The binder covered a mostly helical surface of a DNA-binding GntR family transcriptional regulator from Pseudomonadota, where a tryptophan and a methionine formed a hydrophobic patch among charged and polar side chains.

Target sequence: MTATKSTATKSSMSAEVADKIRDAIINAAFDFGEALSEENLAAAFDVSRTPIREALNLLQLEGLVNIVPKSGTYVFTPSLEDIIELCEYRACLELQAAELSAMRNPLNLAAALERLLGQMEQAVHDGDIRIYGQLDTQYHLAFLENAGNRYLMQGYRMIMGRVATLRTQLALHAKNEPKRSMHDHAMMIQLIRENKISRLKTVLWTHIMRTSDNFMQAFQDNPIKPLTQKEVVRRKLQQGGAL

Starting minibinder: SRRERIKFELRYLFYDAFDAWREHRDDGDDAGADDMTRIAERIADVYERHFGPDRQIEYGRSIIRS

Backbone model:
């Protein structure tokens, strides 16, 4: 069955455009600091510039882009401090969500995580780093989805895009995380089924801390550099722009 | 740099000692848990001396000590 979008409003279209740009950023279709052309995006989505601007404003509120007056719109560029602080906040939210979800919805949580574990095993087998990262994001999100606290979810949503982008962009430079991560993921499911919530939190805590340190180490080994003036000019010439 | 690498290796060793401590306690192996406690504390002390206090290491220490 094919659904038509002929009745969509600008507001609905802006949300859809934002979702697709967010997914593109998270999946590393754009580099950190890359300029986003409103004209090219409008052409790619076959819409006017208005829903594009509205979408970019939404993404700026999420910290995924920076709209710089008289210069343009750019994919966010994390600092080392951003990585540290995002991972600290992520741990605060996820540890509490893991406790609440295991107390309130253990069966739904365990079932969701077991499905994701199976898909993650296949992604590891296939060597598909991007699919593994998407599934890892969903694995951790399942704690929030089952915690029964909409404000905890809202807080997590404000940082989850940036955390997911770090996961994708830094995955190729990180330590071999899949083997230990898969062990941790399997162990957490078992602990949920056994109602061992305190132990679940200790496994999750070291799991998140290792991921955080892997991001920091990958960032320091391969620092994100702002585009040089030459690179900015080159990109403008390739896009048909003027100096 | 070698200093930054040592910093991260000490953090990874702390997490490994923490996980081993938990596993020994889960198995009822008090002697093994005590050994891992001493190792984790030594790593934390060395880290703090050379790199200053770290909130995550102190959090892990508080869990082991409880």
């Amino acid at each position: 069955m094919t659904a038509t979008k002929s009745t969509a409003t600008k507001s609905s279209m802006s949300a859809e455009v934002a979702d697709k740009i967010r997914d593109a950023i998270i999946n590393a279709a754009f580099d950190f600091g890359e300029a986003l052309s409103e004209e090219n995006l409008a052409a790619a989505f076959d819409v006017s510039r208005t829903p594009i601007r509205e979408a970019l404003n939404l993404l700026q509120l999420e910290g995924l882009v920076n709209i710089v007056p008289k210069s343009g719109t750019y994919v966010f560029t994390p600092s080392l401090e951003d990585i540290i602080e995002l991972c600290e906040y992520r741990a605060c939210l996820e540890l509490q969500a893991a406790e609440l979800s295991a107390m309130r919805n253990p069966l739904n949580l365990a079932a969701a995580l077991e499905r994701l574990l199976g898909q993650m095993e296949q992604a590891v087998h296939d060597g598909d780093i991007r699919i593994y990262g998407q599934l890892d994001t969903q694995y951790h999100l399942a704690f929030l989805e089952n915690a029964g606290n909409r404000y905890l979810m809202q807080g997590y949503r404000m940082i989850m895009g940036r955390v997911a982008t770090l996961r994708t962009q830094l995955a190729l430079h990180a330590k071999n995380e899949p083997k230990r991560s898969m062990h941790d993921h399997a162990m957490m499911i078992q602990l949920i089924r056994e109602n061992k919530i305190s132990r679940l939190k200790t496994v999750l805590w070291t799991h998140i801390m290792r991921t955080s340190d892997n991001f920091m180490q990958a960032f320091q080994d391969n620092p994100i550099k702002p585009l040089t003036q030459k690179e900015v000019v080159r990109r403008k010439l390739q896009q048909g722009g003027a100096l | 740099s070698r200093r930054e690498r040592i910093k991260f290796e000490l953090r990874y060793l702390f997490y490994d000692a923490f996980d081993a401590w938990r596993e020994h306690r889960d198995d009822g192996d008090d002697a093994g848990a005590d050994d891992m406690t001493r190792i984790a504390e030594r790593i934390a002390d060395v880290y703090e001396r050379h790199f200053g206090p770290d909130r995550q290491i102190e959090y892990g220490r508080s869990i082991i000590r409880s």

The binder's helix 1 lay along the target from Arg199 to Gln220, while its helix 3 met Trp205 and Met209. Below, residues numbered up to 66 are the binder's, and all higher numbers are the target's. Every structure and binding effect described here was computed, not measured.

## Design 1: positions 9, 12 and 19

Glu9Val, Tyr12Glu and Asp19Lys altered helix 1. Glu9 and Tyr12 had touched target Lys175, Tyr12 also hydrogen-bonding to Asn214 and Gln217, while Asp19 had engaged Thr206 and Arg210. The design scored far below the start, which remained the current lead. No reliable pose emerged. Lys19 may have been repelled by Arg210, though its effect was not isolated.

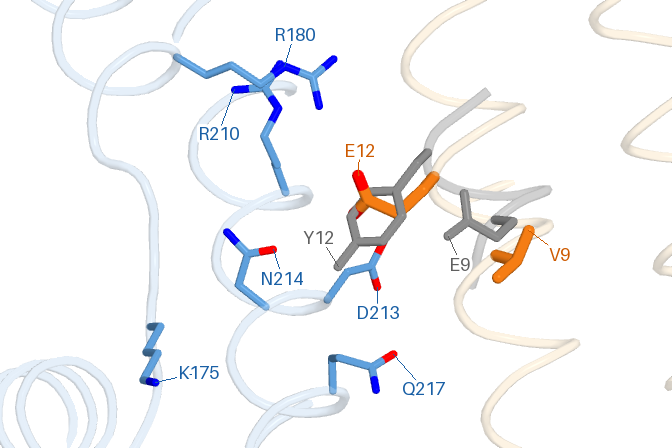
Tyr12Glu and Glu9Val near target Lys175, Asn214 and Gln217, with old side chains gray, new ones orange and target residues blue. Only one of the repeated predictions is pictured each time, with dashes for its possible hydrogen bonds; a bond that most other predictions lack is treated as absent in the text.

## Design 2: positions 4, 11 and 15

Glu4Lys, Arg11Gln and Tyr15Arg came next. Glu4 had grazed target Gln220, Arg11 had formed a salt bridge with Asp213, and Tyr15 had rested against Trp205, Met209 and Arg210 while hydrogen-bonding to Asp213. The predicted effect was strongly negative, and the binder could not be placed with confidence. Plausibly, arginine suited the hydrophobic patch poorly, and Asp213 lost its partners.

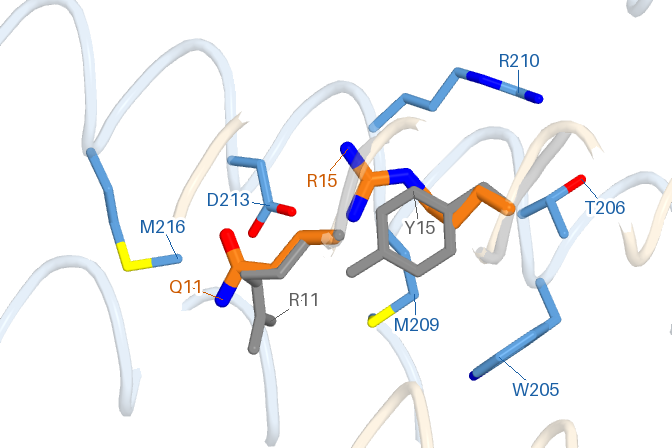
Tyr15Arg and Arg11Gln, overlaid on the earlier pose, beside target Trp205, Met209 and Asp213.

## Design 3: positions 4, 8 and 19

The changes were Glu4Arg, Phe8Tyr and Asp19Asn. Glu4 had scarcely reached target Gln220, Phe8 had covered Asp213, Met216, Gln217 and Gln220, and Asp19 had bonded to Thr206 and Arg210. The modelled interaction got stronger, making this the current lead. Arg4 paired with Asp221, Tyr8 added a hydrogen bond to Gln220, and Asn19 kept the Thr206 bond without the salt bridge. The new polar contacts probably helped, but no single change could be credited.

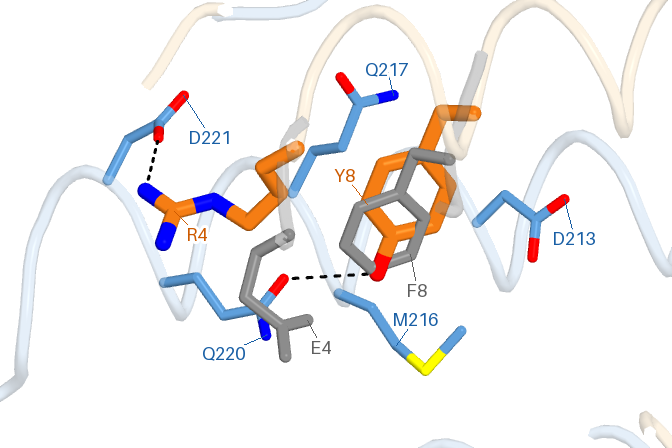
Phe8Tyr and Glu4Arg with target Met216, Gln220 and Asp221.

## Design 4: positions 8, 23 and 59

Tyr8Arg replaced the ring lying over target Met216, Glu23Asp shortened a partner of Arg199, and Tyr59Val shrank a helix 3 contact with Trp205. This scored far below the current lead. Asp23 and Val59 kept their partners, but Arg8 traded all its packing for a hydrogen bond to Asn214, suggesting that the lost ring mattered.

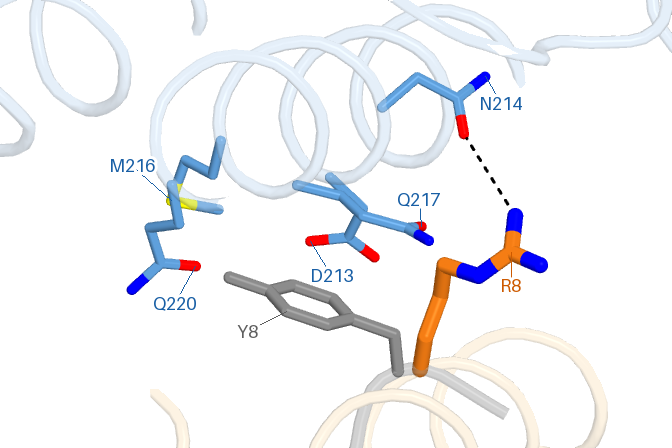
Tyr8Arg among target Asn214, Met216 and Gln220.

## Design 5: positions 8 and 22

Tyr8Asn removed the same ring, and Arg22Gln changed a residue touching target Ser198, Arg199 and Thr202. A much weaker modelled interaction followed. Gln22 preserved those contacts, whereas Asn8 only hydrogen-bonded to Gln217. Lost packing at position 8 again seemed the likelier cause.

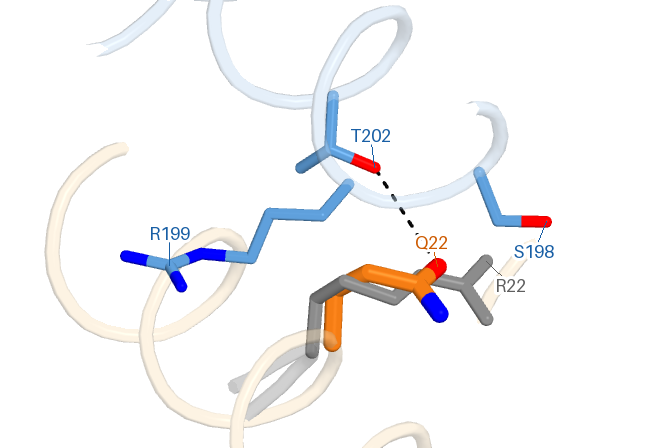
Arg22Gln beside target Ser198, Arg199 and Thr202.

## Design 6: positions 5, 13 and 56

Arg5Lys and Leu13Ala affected residues without lasting target contacts, while Gln56His replaced one that hydrogen-bonded to Glu88 and leaned on Trp205 and Met209. The predicted effect was positive, and all three changes entered the current lead. His56 kept the same partners, and neighbouring Arg55 reached target Ile84. These small differences did not clearly explain the gain.

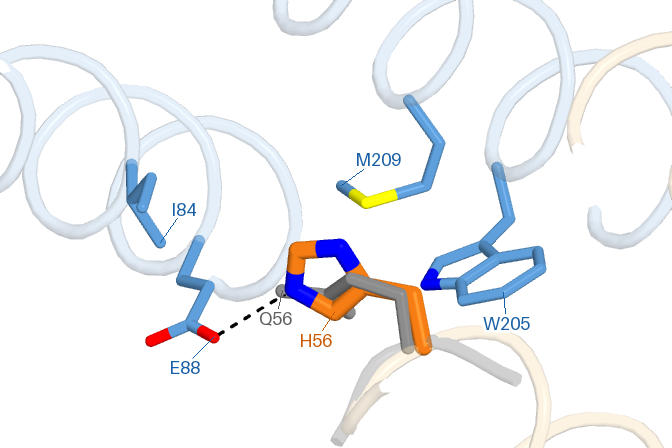
Gln56His with target Glu88, Trp205 and Met209.

## Design 7: positions 12, 34 and 60

This design combined Tyr12Ser, Asp34Ala and Gly60Ala. Tyr12 had lain against target Arg210 and Asp213, bonding to Asn214 and Gln217; Asp34 had no regular partner, and Gly60 had brushed Trp205. It scored below the current lead. Ser12 hydrogen-bonded to Arg210, Ala60 pressed on Trp205, and Tyr15 lost its bond to Asp213. Any of the changes might have contributed.

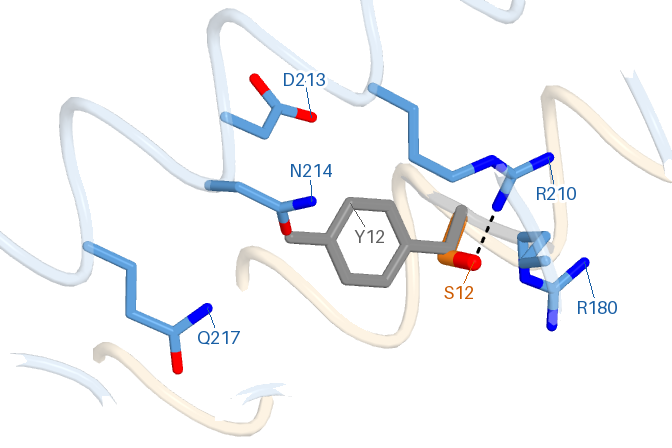
Tyr12Ser near target Arg210, Asn214 and Gln217.

## Design 8: positions 12 and 46

Tyr12Ser again removed the ring beside target Arg210 and Asp213, now with Val46Thr, off the interface in helix 2. The predicted effect was roughly neutral, and the current lead stayed. Ser12 made a backbone hydrogen bond with Arg210. Tyr12 therefore looked replaceable, pointing to Asp34Ala or Gly60Ala in the previous design, unless Thr46 compensated here.

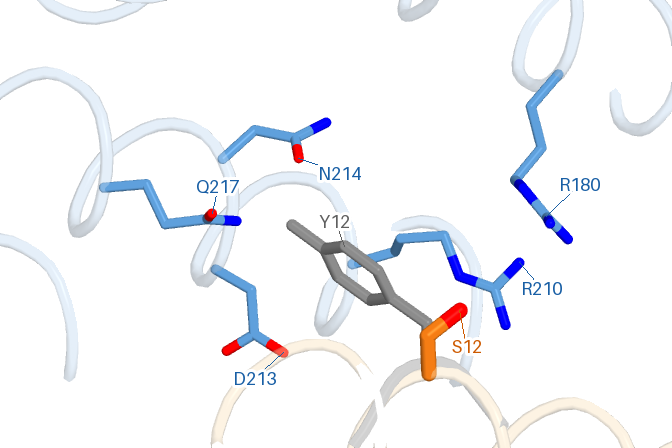
Tyr12Ser with target Arg180, Arg210 and Asp213.

## Design 9: positions 12 and 59

Tyr12Asn and Tyr59Thr took away rings lying against target Arg210 and Trp205, respectively. The modelled interaction got much weaker. Asn12 contacted Arg180 and Arg210, and Thr59 still touched Trp205, but Tyr8 slipped off Asp213 and Met216. As in design 4, a small residue at 59 may have covered the tryptophan poorly.

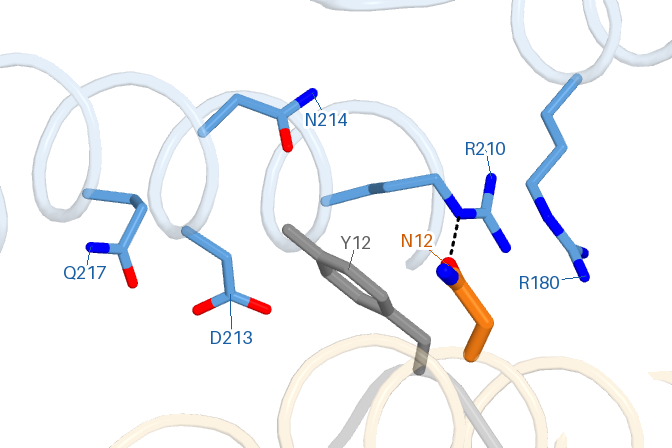
Tyr12Asn beside target Arg180, Arg210 and Asn214.

## Design 10: positions 12 and 15

Tyr12Asn was paired with Tyr15Met. Both tyrosines had touched target Arg210, and Tyr15 had also covered Trp205, Thr206 and Met209 and bonded to Asp213. The pair scored far below the current lead and gave no dependable pose. Methionine is hydrophobic but lacks the flat ring and hydroxyl, a possible cost, although Asn12 could also have been responsible.

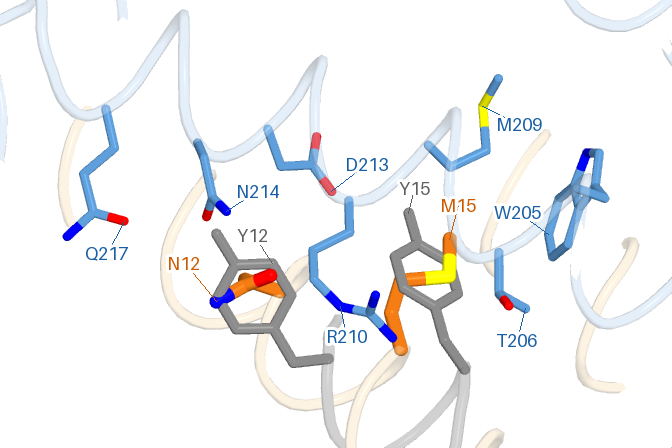
Tyr15Met and Tyr12Asn near target Trp205, Met209, Arg210 and Asp213.

## Design 11: positions 25 and 48

Arg25Tyr in helix 1 and Glu48Asp in helix 2 replaced residues that made no consistent contact with the target. The design scored above the current lead and took its place. Neither new residue engaged the target, and the only added contact was a hydrogen bond from Arg22 to Ser198. An indirect effect on the binder's helices was possible, but the cause remained unclear.

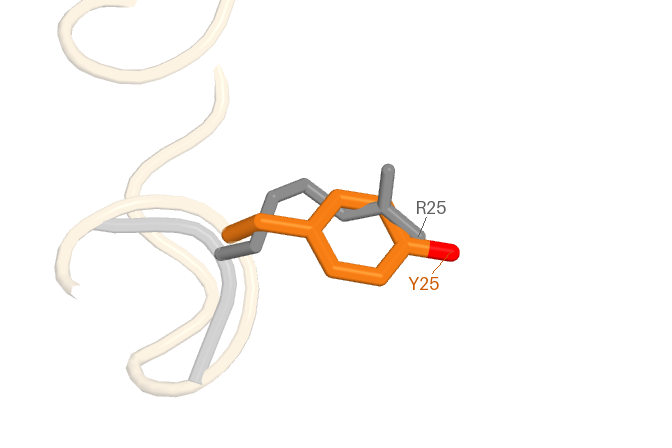
Arg25Tyr, with no target residue close enough to draw.

## Design 12: positions 4, 15 and 56

Arg4Phe, Tyr15Phe and His56Phe replaced side chains that had made polar bonds to target Asp221, Asp213 and Glu88, respectively. The predicted effect was large and negative, with no trustworthy pose. Phenylalanine cannot donate a side-chain hydrogen bond, so these carboxylates probably lost useful partners.

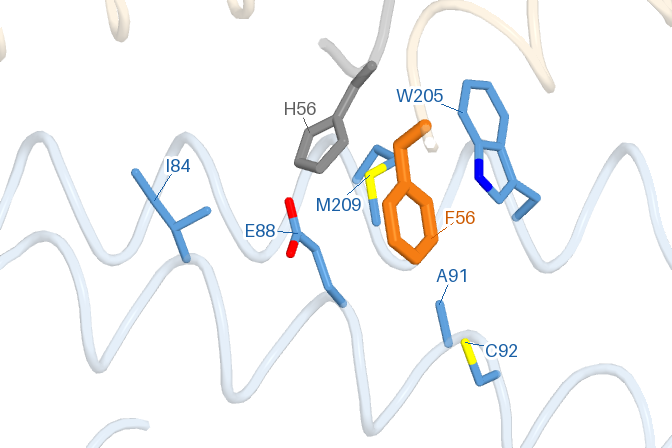
His56Phe among target Glu88, Trp205 and Met209.

## Design 13: positions 4, 11 and 19

Here the changes were Arg4Lys, Arg11Tyr and Asn19Ser. The arginines had paired with target Asp221 and Asp213, and Asn19 had bonded to Thr206 and the Val203 backbone. The modelled interaction weakened sharply, leaving the pose uncertain. Lysine retained its charge, so the uncharged Tyr11 and shorter Ser19 were the likelier causes.

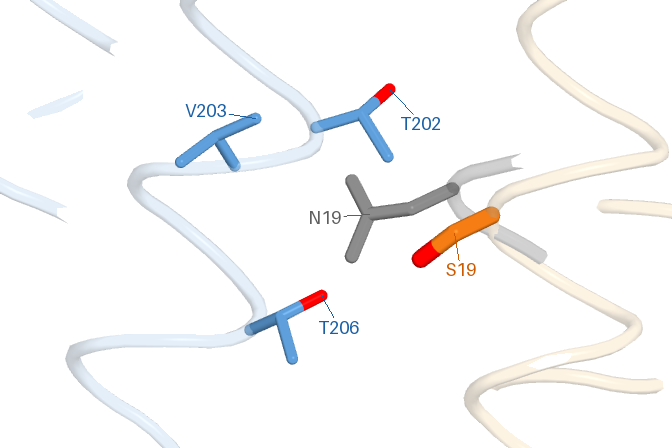
Asn19Ser beside target Thr202, Val203 and Thr206.

## Design 14: positions 8, 12 and 22

Tyr8Phe, Tyr12Asp and Arg22Gly changed hydrogen-bonding residues: Tyr8 had reached target Gln220, Tyr12 had reached Asn214 and Gln217, and Arg22 had held Ser198 and Thr202. The result scored far below the current lead. Phe8 kept its packing without the hydrogen bond, and Asp12 gained salt bridges to Arg180 and Arg210. Gly22, however, hardly touched the target, Asn19 left Val203, and Glu23 lost its salt bridge to Arg199. Glycine may have loosened this end of the helix.

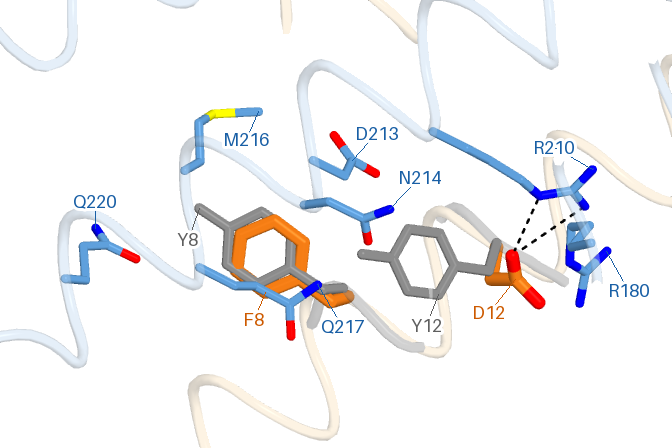
Tyr8Phe and Tyr12Asp with target Arg180, Arg210, Met216 and Gln220.

## Design 15: positions 11, 15 and 18

Arg11Tyr, Tyr15Glu and Phe18Val altered the middle of helix 1. Arg11 had paired with target Asp213, Tyr15 had covered the hydrophobic patch, and Phe18 had sat against Thr202 and Trp205. The predicted effect was strongly negative, and no convincing pose resulted. Removing two rings and putting a carboxylate near Asp213 probably spoiled both shape and charge matching.

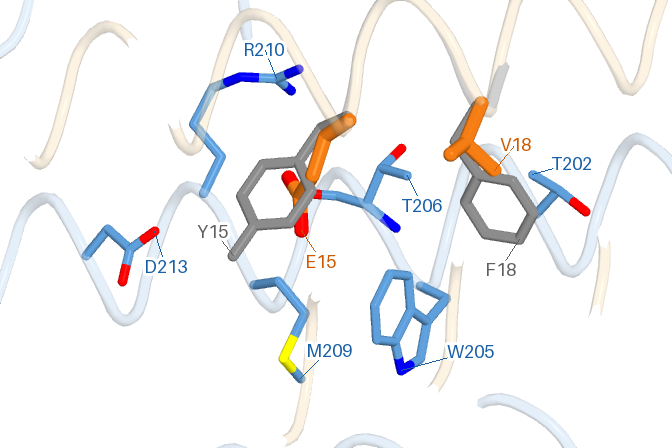
Tyr15Glu and Phe18Val, overlaid on the earlier pose, near target Thr202, Trp205 and Asp213.

## What the predictions favored

Design 11 was best overall and scored far above the start. It carried Glu4Arg, Phe8Tyr and Asp19Asn, then Arg5Lys, Leu13Ala and Gln56His, and finally Arg25Tyr and Glu48Asp.

Final sequence: SRRRKIKYELRYAFYDAFNAWREHYDDGDDAGADDMTRIAERIADVYDRHFGPDRHIEYGRSIIRS

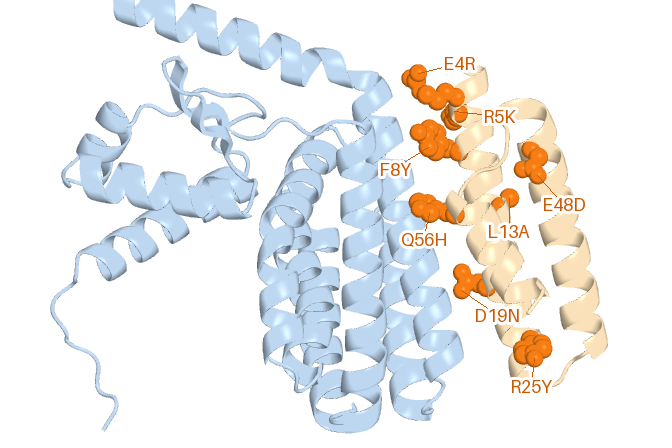
The final complex, with the target pale blue, the binder pale orange and side chains that differ from the start as orange spheres.

The predictions favored an aromatic strip with polar edges, although changes always came in groups, so individual preferences remained inferences. Binder Tyr15, Phe18, His56 and Tyr59 gathered around target Trp205, while Tyr8 covered Met216 and bonded to Gln220. The target's acids were best met by positive charges or hydrogen-bond donors: Arg4 for Asp221, Arg11 and Tyr15 for Asp213, and Arg55 and His56 for Glu88. Binder Asp16 and Glu23 faced target arginines, while Asn19 and Arg22 supplied hydrogen bonds between Ser198 and Thr206.

Position 12 tolerated serine in one setting, but no replacement appeared in an improved design. The predictions disfavored combinations that removed rings at 8, 15 or 59, took donors away from the target's acids, or put glycine at 22.